# Antibody variants against a DUF4253 domain-containing protein

Target, a DUF4253 domain-containing protein from Cyanobacteriota: MVQRIEEILGNTITEYTPNAIKFQGLSLATLEEIVKDGHTTTSASFNAAPSVGLFIEFGQRCQEKGLIVNFDGVAFTKTDNPDLVVDAITVIGVEDLDFVGEFVKFVWGCDELEINSQKLYAWWD

Starting antibody Fv and first template, with VH and VL each numbered sequentially: VH: QVQLQQWGAGLLKPSETLSLTCAVYGGKFSGYYWSWIRQPPGKGLEWIGEILQGVSINYNPSLKSRVTMSVDTSKNQFSLKVSSVTAADTAVYFCARRDREEDRMDVWGKGTTVTVSS VL: QSVLTQPPSASGTPGQRVSISCSGSSSNIGRNTVWWYQQLPGTAPKLLIFLDDQRPSGVPDRFSGSKSGTSASLAISGLRSEDEADYYCAAWDSSLIAGVFGTGTKVTVL

Folding the sequences together gives this model.
């Protein structure tokens, strides 16, 4: 199970810790594949971050608008079923201020927030 | 700085349910593994289980059918229940915190002695 | 049916070096990091070593850990009377999906 999640995460892996695999820049399609393969569930969440399912729903809205979306997170390895959670989201290409408002509402309560001409970004500790 | 205080009933009859609680003071509750370990008199340490809220609950396979762990985040507490106790469950029970990033398990409660009468 | 096996006892005189072995398998020590604990009578275990060979702040450098293959070792150099205690190794076991403790070693200072 851990070996399969490593294969799926591929070059998005940024760090191995004793208890987890950290990743950055994961695509929506790969996140959906991870759920389909049973390496996480749509209800999975960590700390104050939204659930995986909520990130997927928001990511699908981003793609419908032609935006680029990716996710950072953690796959926990000390379990018989690796549980993957998302702890950050990046959206690129936003020009619509109404969508910026949607983003802020979605990520409400995050620990770090960046809104600039290059990206929308939120992260939860 | 971080301290664990633990409590629960110390004397049980066979077939009763052991119930222990551990409260976390002076530190963050979320994002850590919370563990229970026991030690029968004159014997070694035995890992019972650990919980990482929202992610995983792992139990010692030899105890899994009788053990339940839970978390109450509103009180910064985690709990252990062991059902259908026998004399073999007589032990000192410790709660402990395991750090997720550095993998330290260096914060322990002082222990609760549980005796199951014969 | 202990997963991690330690000698039941070890002894030395003050100033000597004592080593404690911990024998495991590929599912625990072979792929996961090792902890070492000191336990004085009537107290909670005290962490001496984590991540195979790292000491927490406040642990003297005469305590050292090492690992080779599926075995680990704790060494106590410059043995002192206060080192008389029980010592346990521990590791995660990836097959059991559980933490495991060693059988324990009583160190006696002669």
């Amino acid at each position: 199970m851990v070996q399969r999640i490593e294969e799926i995460l591929g070059n998005t892996i940024t760090e191995y810790t004793p208890n987890a695999i950290k990743f950055q820049g994961l695509s929506l399609a790969t996140l959906e594949e991870i759920v389909k393969d049973g390496h996480t569930t749509t209800s999975a969440s960590f700390n104050a971050a939204p659930s995986v399912g909520l990130f997927i729903e928001f990511g699908q809205r981003c793609q419908e608008k032609g935006l680029i979306v990716n996710f950072d997170g953690v796959a926990f390895t000390k379990t018989d079923n690796p549980d993957l959670v998302v702890d950050a989201i990046t959206v690129i290409g936003v020009e619509d201020l109404d969508f910026v408002g949607e983003f802020v509402k979605f990520v409400w309560g995050c620990d770090e927030l960046e809104i600039n001409s290059q990206k929308l970004y939120a992260w939860w500790d | 700085q971080v301290q664990l205080q633990q409590w629960g009933a110390g004397l049980l009859k066979p077939s009763e349910t052991l119930s222990l609680t551990c409260a976390v003071y002076g530190g963050k509750f979320s994002g850590y593994y919370w563990s229970w370990i026991r030690q029968p008199p004159g014997k070694g340490l035995e890992w019972i289980g650990e919980i990482l809220q929202g992610v995983s609950i792992n139990y010692n396979p030899s105890l899994k059918s009788r053990v339940t762990m839970s978390v109450d985040t509103s009180k910064n507490q985690f709990s252990l229940k062991v059902s259908s106790v026998t004399a073999a469950d007589t032990a000192v029970y410790f709660c402990a915190r395991r750090d997720r990033e550095e993998d330290r398990m260096d914060v322990w409660g002082k222990g609760t002695t549980v005796t199951v009468s014969s | 049916q202990s997963v991690l096996t330690q000698p039941p006892s070890a002894s030395g005189t003050p100033g000597q070096r004592v080593s404690i072995s911990c024998s495991g398998s590929s599912s625990n020590i072979g792929r996961n990091t090792v902890w070492w604990y000191q336990q004085l009578p009537g107290t909670a275990p005290k962490l001496l070593i984590f991540l195979d060979d790292q000491r927490p702040s406040g642990v003297p450098d005469r305590f050292s850990g090492s690992k080779s293959g599926t075995s680990a070792s704790l060494a106590i150099s410059g043995l002192r009377s206060e080192d008389e205690a029980d010592y346990y190794c521990a590791a995660w076991d990836s097959s059991l999906i559980a933490g495991v403790f060693g059988t324990g070693t009583k160190v006696t200072v002669l």

All structures and outcomes here are computed predictions, and none has been checked by experiment.

1. Is binding to the target preserved in the VH Y33V mutant? Result: No, predicted binding is greatly reduced. In the template, VH Tyr33 of CDR-H1 rests against target Asn19. Valine probably lacks the reach and broad face of the ring, although the mutant gives no reliable complex to inspect. The swap is dropped.

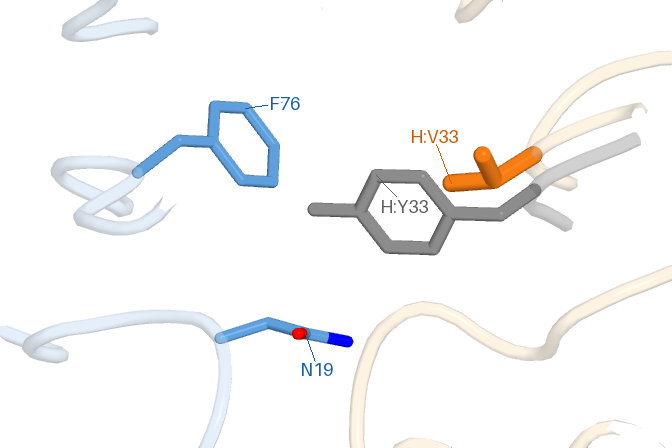
VH Y33V near target Asn19 and Phe76, with the old side chain gray, the new one orange and target residues blue. These views use one predicted model apiece and draw its polar contacts as dashes; the text counts only contacts that most of the models share.

2. Should VH L52I + VL I97S bind worse than the template? Result: Yes, it is expected to bind far worse. VH Leu52 in CDR-H2 lies against target Phe46 and Phe76, and VL Ile97 in CDR-L3 against target Thr79 and Asp80. One swap moves a branch point and the other removes nonpolar bulk. The mutant cannot be placed with confidence, and neither swap can be blamed alone.

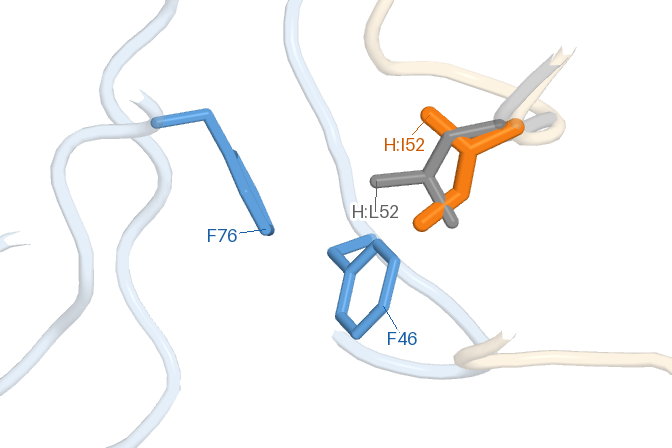
VH L52I laid onto the template's pose, with target Phe46 and Phe76.

3. Is VH D103Q + VL I97T worse at binding than the template? Result: Yes, much worse in the prediction. VH Asp103 in CDR-H3 touches target Pro18, hydrogen bonds to Asn19 and forms a salt bridge with Lys78. Glutamine gives up the charge, while threonine shrinks VL Ile97. Either loss could matter, as no dependable pose emerges.

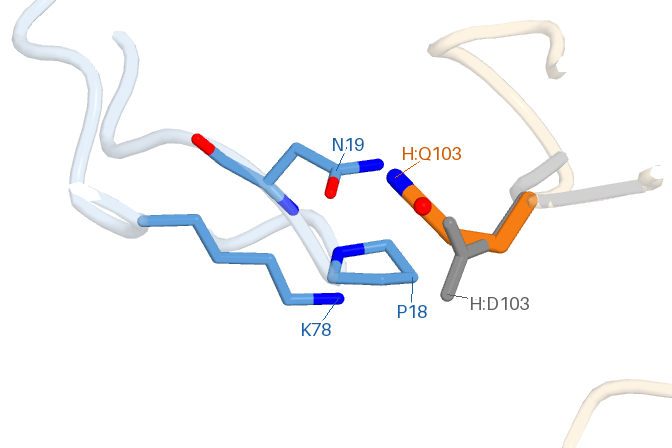
VH D103Q laid onto the template's pose, with target Pro18, Asn19 and Lys78.

4. Does VH N58V + VH D103N weaken or strengthen the association? Result: It weakens the modelled association. VH Asn58 in CDR-H2 hydrogen bonds to the backbone of target Lys78, which a valine side chain cannot do. Asparagine at VH 103 keeps aspartate's shape without its charge. Both swaps may loosen the hold on the same lysine, though the mutant's placement is uncertain.

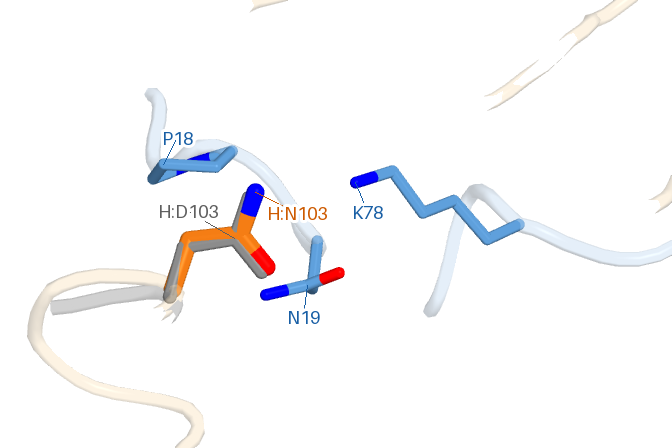
VH D103N laid onto the template's pose, with target Pro18, Asn19 and Lys78.

5. What happens to affinity when VH L52V + VH N58D is introduced? Result: Predicted affinity falls sharply. Valine shortens the side chain that meets target Phe46 and Phe76, and aspartate replaces the amide that bonds to the backbone of target Lys78. Poorer packing or a lost hydrogen bond is plausible, but there is no trustworthy structure to confirm either.

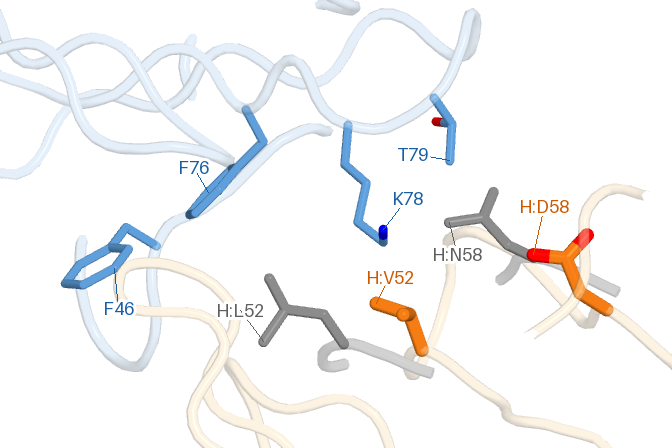
VH L52V + VH N58D with target Phe46, Phe76, Lys78 and Thr79.

6. Is binding preserved in the VH R98E mutant? Result: No, computed binding is greatly reduced. VH Arg98 in CDR-H3 hydrogen bonds to target Asn19 but sits near the like charge of target Lys78, so glutamate might seem a natural fit. Yet in this template it yields no convincing complex, and the contacts do not settle why.

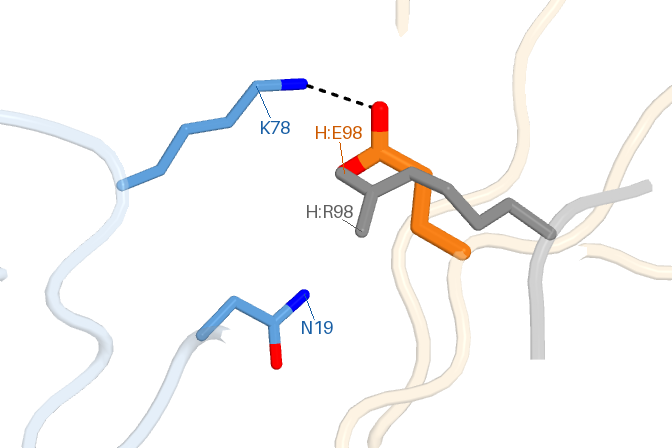
VH R98E with target Asn19 and Lys78.

7. Would VH R100K be expected to bind worse than the template? Result: No, it is predicted to bind about the same. At this CDR-H3 position, lysine lies against target Phe46 and Phe76 as arginine does, and the backbone hydrogen bond to target Asn19 remains. Arginine's guanidinium group therefore seems dispensable. The starting design stays as the template.

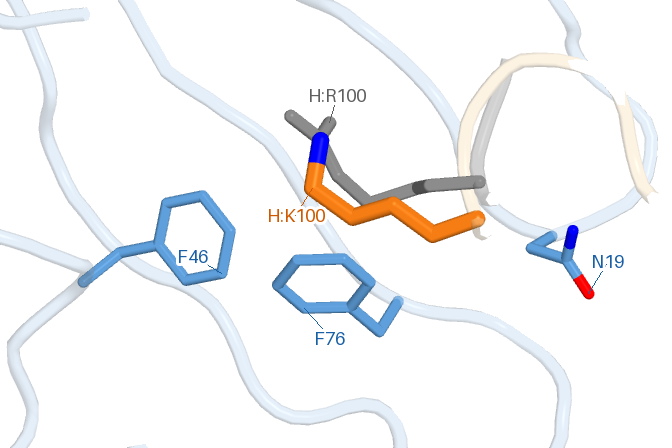
VH R100K with target Asn19, Phe46 and Phe76.

8. Is the VH V55E mutant worse at binding than the template? Result: Yes, it is modelled as far worse. VH Val55 in CDR-H2 nestles against target Phe46, Phe76 and Asp83. The mutant has no reliable pose, but a negative charge beside aromatic rings and another acid is a likely mismatch.

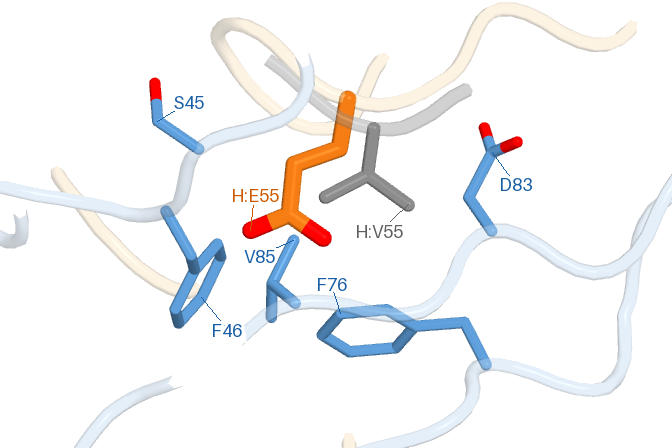
VH V55E laid onto the template's pose, with target Ser45, Phe46, Phe76, Asp83 and Val85.

9. Does VH R100W weaken or strengthen the association? Result: It greatly strengthens the predicted association. Tryptophan keeps the backbone hydrogen bond to target Asn19 and the contacts with Phe46 and Phe76, and also reaches Ala20, Lys22 and Val74 on the target's strands. Its broad ring probably covers this largely nonpolar patch better than a slender, charged arginine or lysine. VH Ser30 also gains packing against target Asn47. This mutant becomes the template.

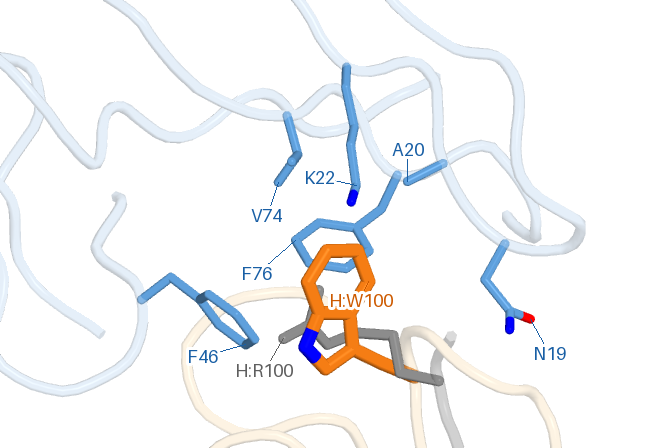
VH R100W with target Asn19, Ala20, Lys22, Phe46, Val74 and Phe76.

10. What happens to affinity with VH Y33G + VH R98I? Result: Computed affinity drops steeply. Glycine removes the ring that rests on target Asn19, and isoleucine cannot make arginine's hydrogen bond to that same residue. No credible pose remains, and the effects cannot be separated, although mutant 1 suggests that losing the tyrosine is costly by itself.

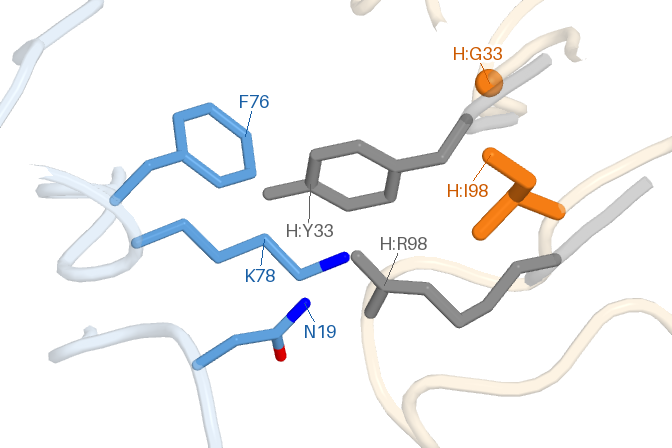
VH Y33G + VH R98I with target Asn19, Phe76 and Lys78.

11. Is binding preserved in VH Y33N + VL W92D? Result: No, predicted binding is much reduced. In CDR-L3, VL Asp92 touches target Lys78 as tryptophan does and adds a salt bridge. However, VH Asn33 makes no lasting contact, VH Leu52 leaves target Phe46 and Phe76, and VH Ser30 loses its hydrogen bond to target Asn47. The new charge pair apparently cannot repay those losses.

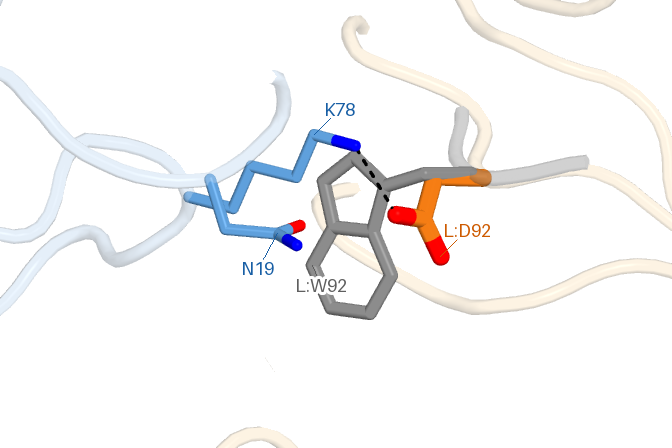
VL W92D with target Asn19 and Lys78.

12. Should VH D99G bind worse than the template? Result: No, expected binding is about the same. This CDR-H3 position only grazes target Asn19 with either residue, which may explain the tolerance. VL Leu51 loses its contact with target Pro18 at no evident cost. The swap is not kept.

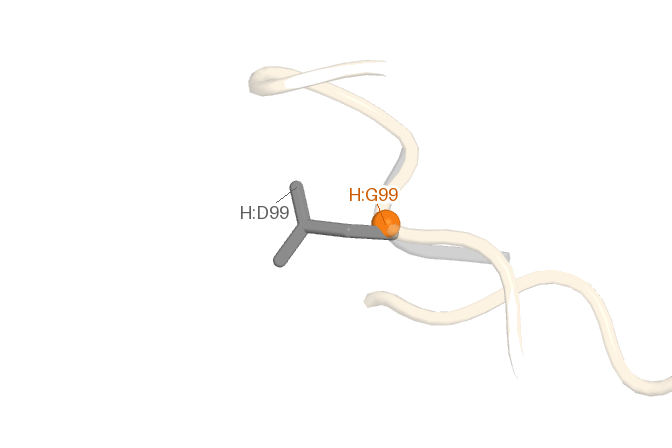
VH D99G, with no target residue near enough to draw.

13. Is VH Q53H worse at binding than the template? Result: No, the two are roughly equivalent in the prediction. Glutamine and histidine alike merely brush target Ser45 from CDR-H2, so there seems little to gain or lose. The template is unchanged.

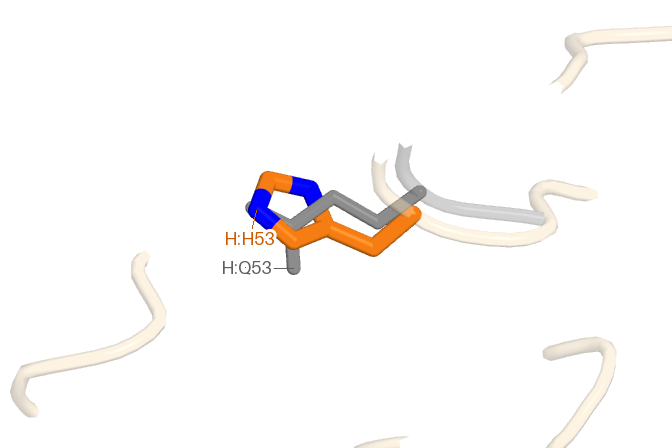
VH Q53H, with no target residue near enough to draw.

14. Does VH W100E + VH D103I weaken or strengthen the association? Result: It severely weakens the modelled association. Glutamate replaces the ring covering the target's nonpolar patch with a charge, and isoleucine cannot keep aspartate's polar bonds to target Asn19 and Lys78. Both look ill suited to their surroundings, but the mutant cannot be reliably positioned.

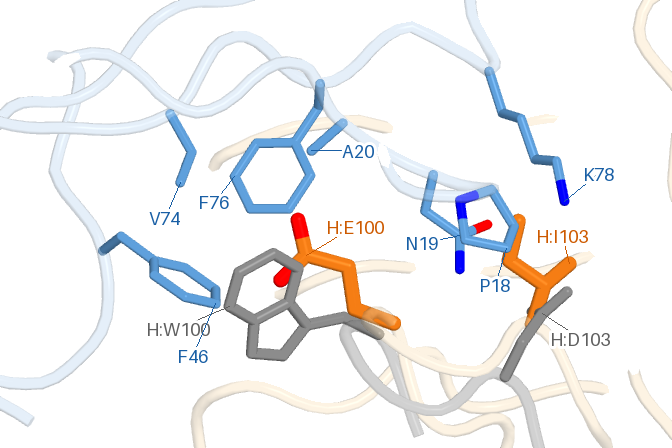
VH W100E + VH D103I laid onto the template's pose, with target Pro18, Asn19, Ala20, Phe46, Val74, Phe76 and Lys78.

15. What happens to affinity when VH R98W + VL G99L is introduced? Result: Predicted affinity rises. VH Trp98 lies against target Lys78, trading the hydrogen bond to Asn19 for packing and probably relieving repulsion. VH Tyr33 shifts from target Asn19 to Phe76 and Lys78, and VH Glu50 meets that lysine too, while VH Asn58 and VH Trp100 lose their hydrogen bonds. VL Leu99 in CDR-L3 has no stable target contact, though it could act indirectly. Both swaps enter the template.

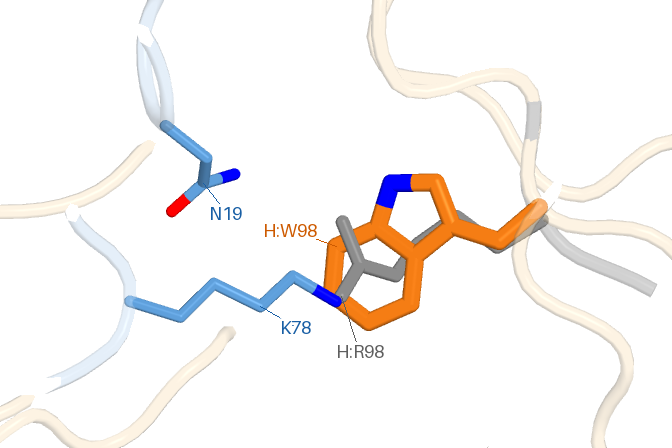
VH R98W with target Asn19 and Lys78.

16. Is binding preserved in VH L52I + VH W98E? Result: Predicted binding is preserved and improved. VH Glu98 replaces packing against target Lys78 with a salt bridge. VH Ile52 keeps target Phe76 but lets go of Phe46, and VH Lys28 gains a hydrogen bond to the backbone of target Asp125. Neither swap earns the credit alone. Ile52 and Glu98 also appear in the poorly faring mutants 2 and 6, so their value probably depends on the surrounding residues. Both are kept.

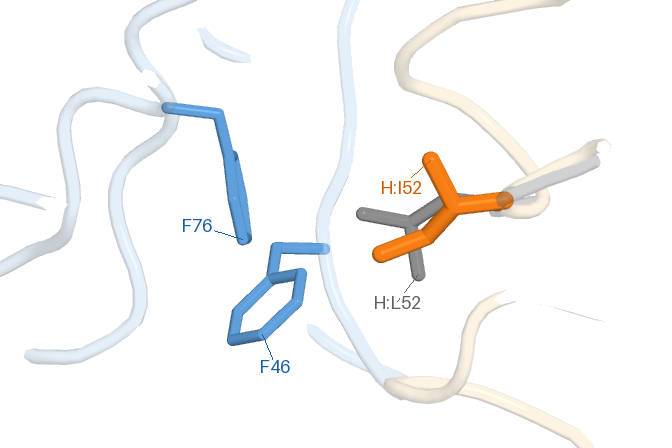
VH L52I with target Phe46 and Phe76.

The best design overall is mutant 16, which carries VH L52I + VH R98E + VH R100W + VL G99L and is predicted to bind far better than the start.

Final sequence: VH: QVQLQQWGAGLLKPSETLSLTCAVYGGKFSGYYWSWIRQPPGKGLEWIGEIIQGVSINYNPSLKSRVTMSVDTSKNQFSLKVSSVTAADTAVYFCAREDWEEDRMDVWGKGTTVTVSS VL: QSVLTQPPSASGTPGQRVSISCSGSSSNIGRNTVWWYQQLPGTAPKLLIFLDDQRPSGVPDRFSGSKSGTSASLAISGLRSEDEADYYCAAWDSSLIALVFGTGTKVTVL

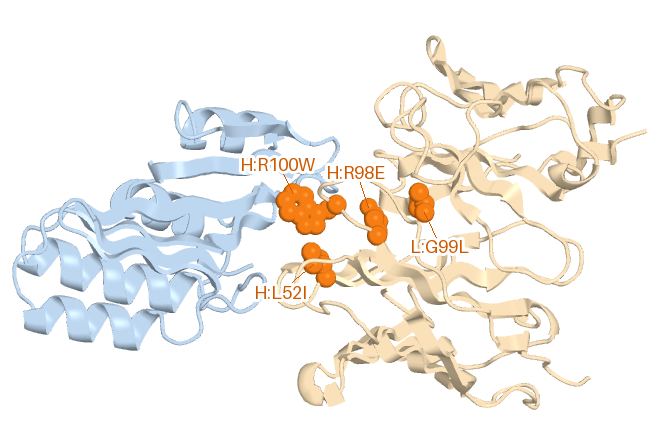
The final complex, with the target pale blue, the binder pale orange and side chains that differ from the start as orange spheres.

Against this target, the predictions most clearly favor a large aromatic side chain at VH 100, where tryptophan covers target Ala20, Lys22, Phe46, Val74 and Phe76. Beside it, they favor nonpolar residues against target Phe76: leucine or isoleucine at VH 52, depending on context, and valine at VH 55. Tyrosine is worth keeping at VH 33, since every mutant lacking it fares much worse.

Target Lys78 is the other focus. In the best design it pairs with the acids VH Glu50 and VH Glu98 and is flanked by VH Tyr33 and VL Trp92. Further salt bridges join VH Lys28 to target Asp125 and VH Glu101 to target Lys22, though no swap tests them. VH 53 and VH 99 seem indifferent to the swaps tried.

The predictions disfavor an acid facing the target's phenylalanines, as at VH 55 and probably VH 100. They also caution against replacing VH Asp103, although it is only ever changed alongside another residue. Charge matching at target Lys78 is not enough by itself: glutamate at VH 98 does badly in the starting design yet belongs to the best one, so each swap needs judging in the template that will carry it.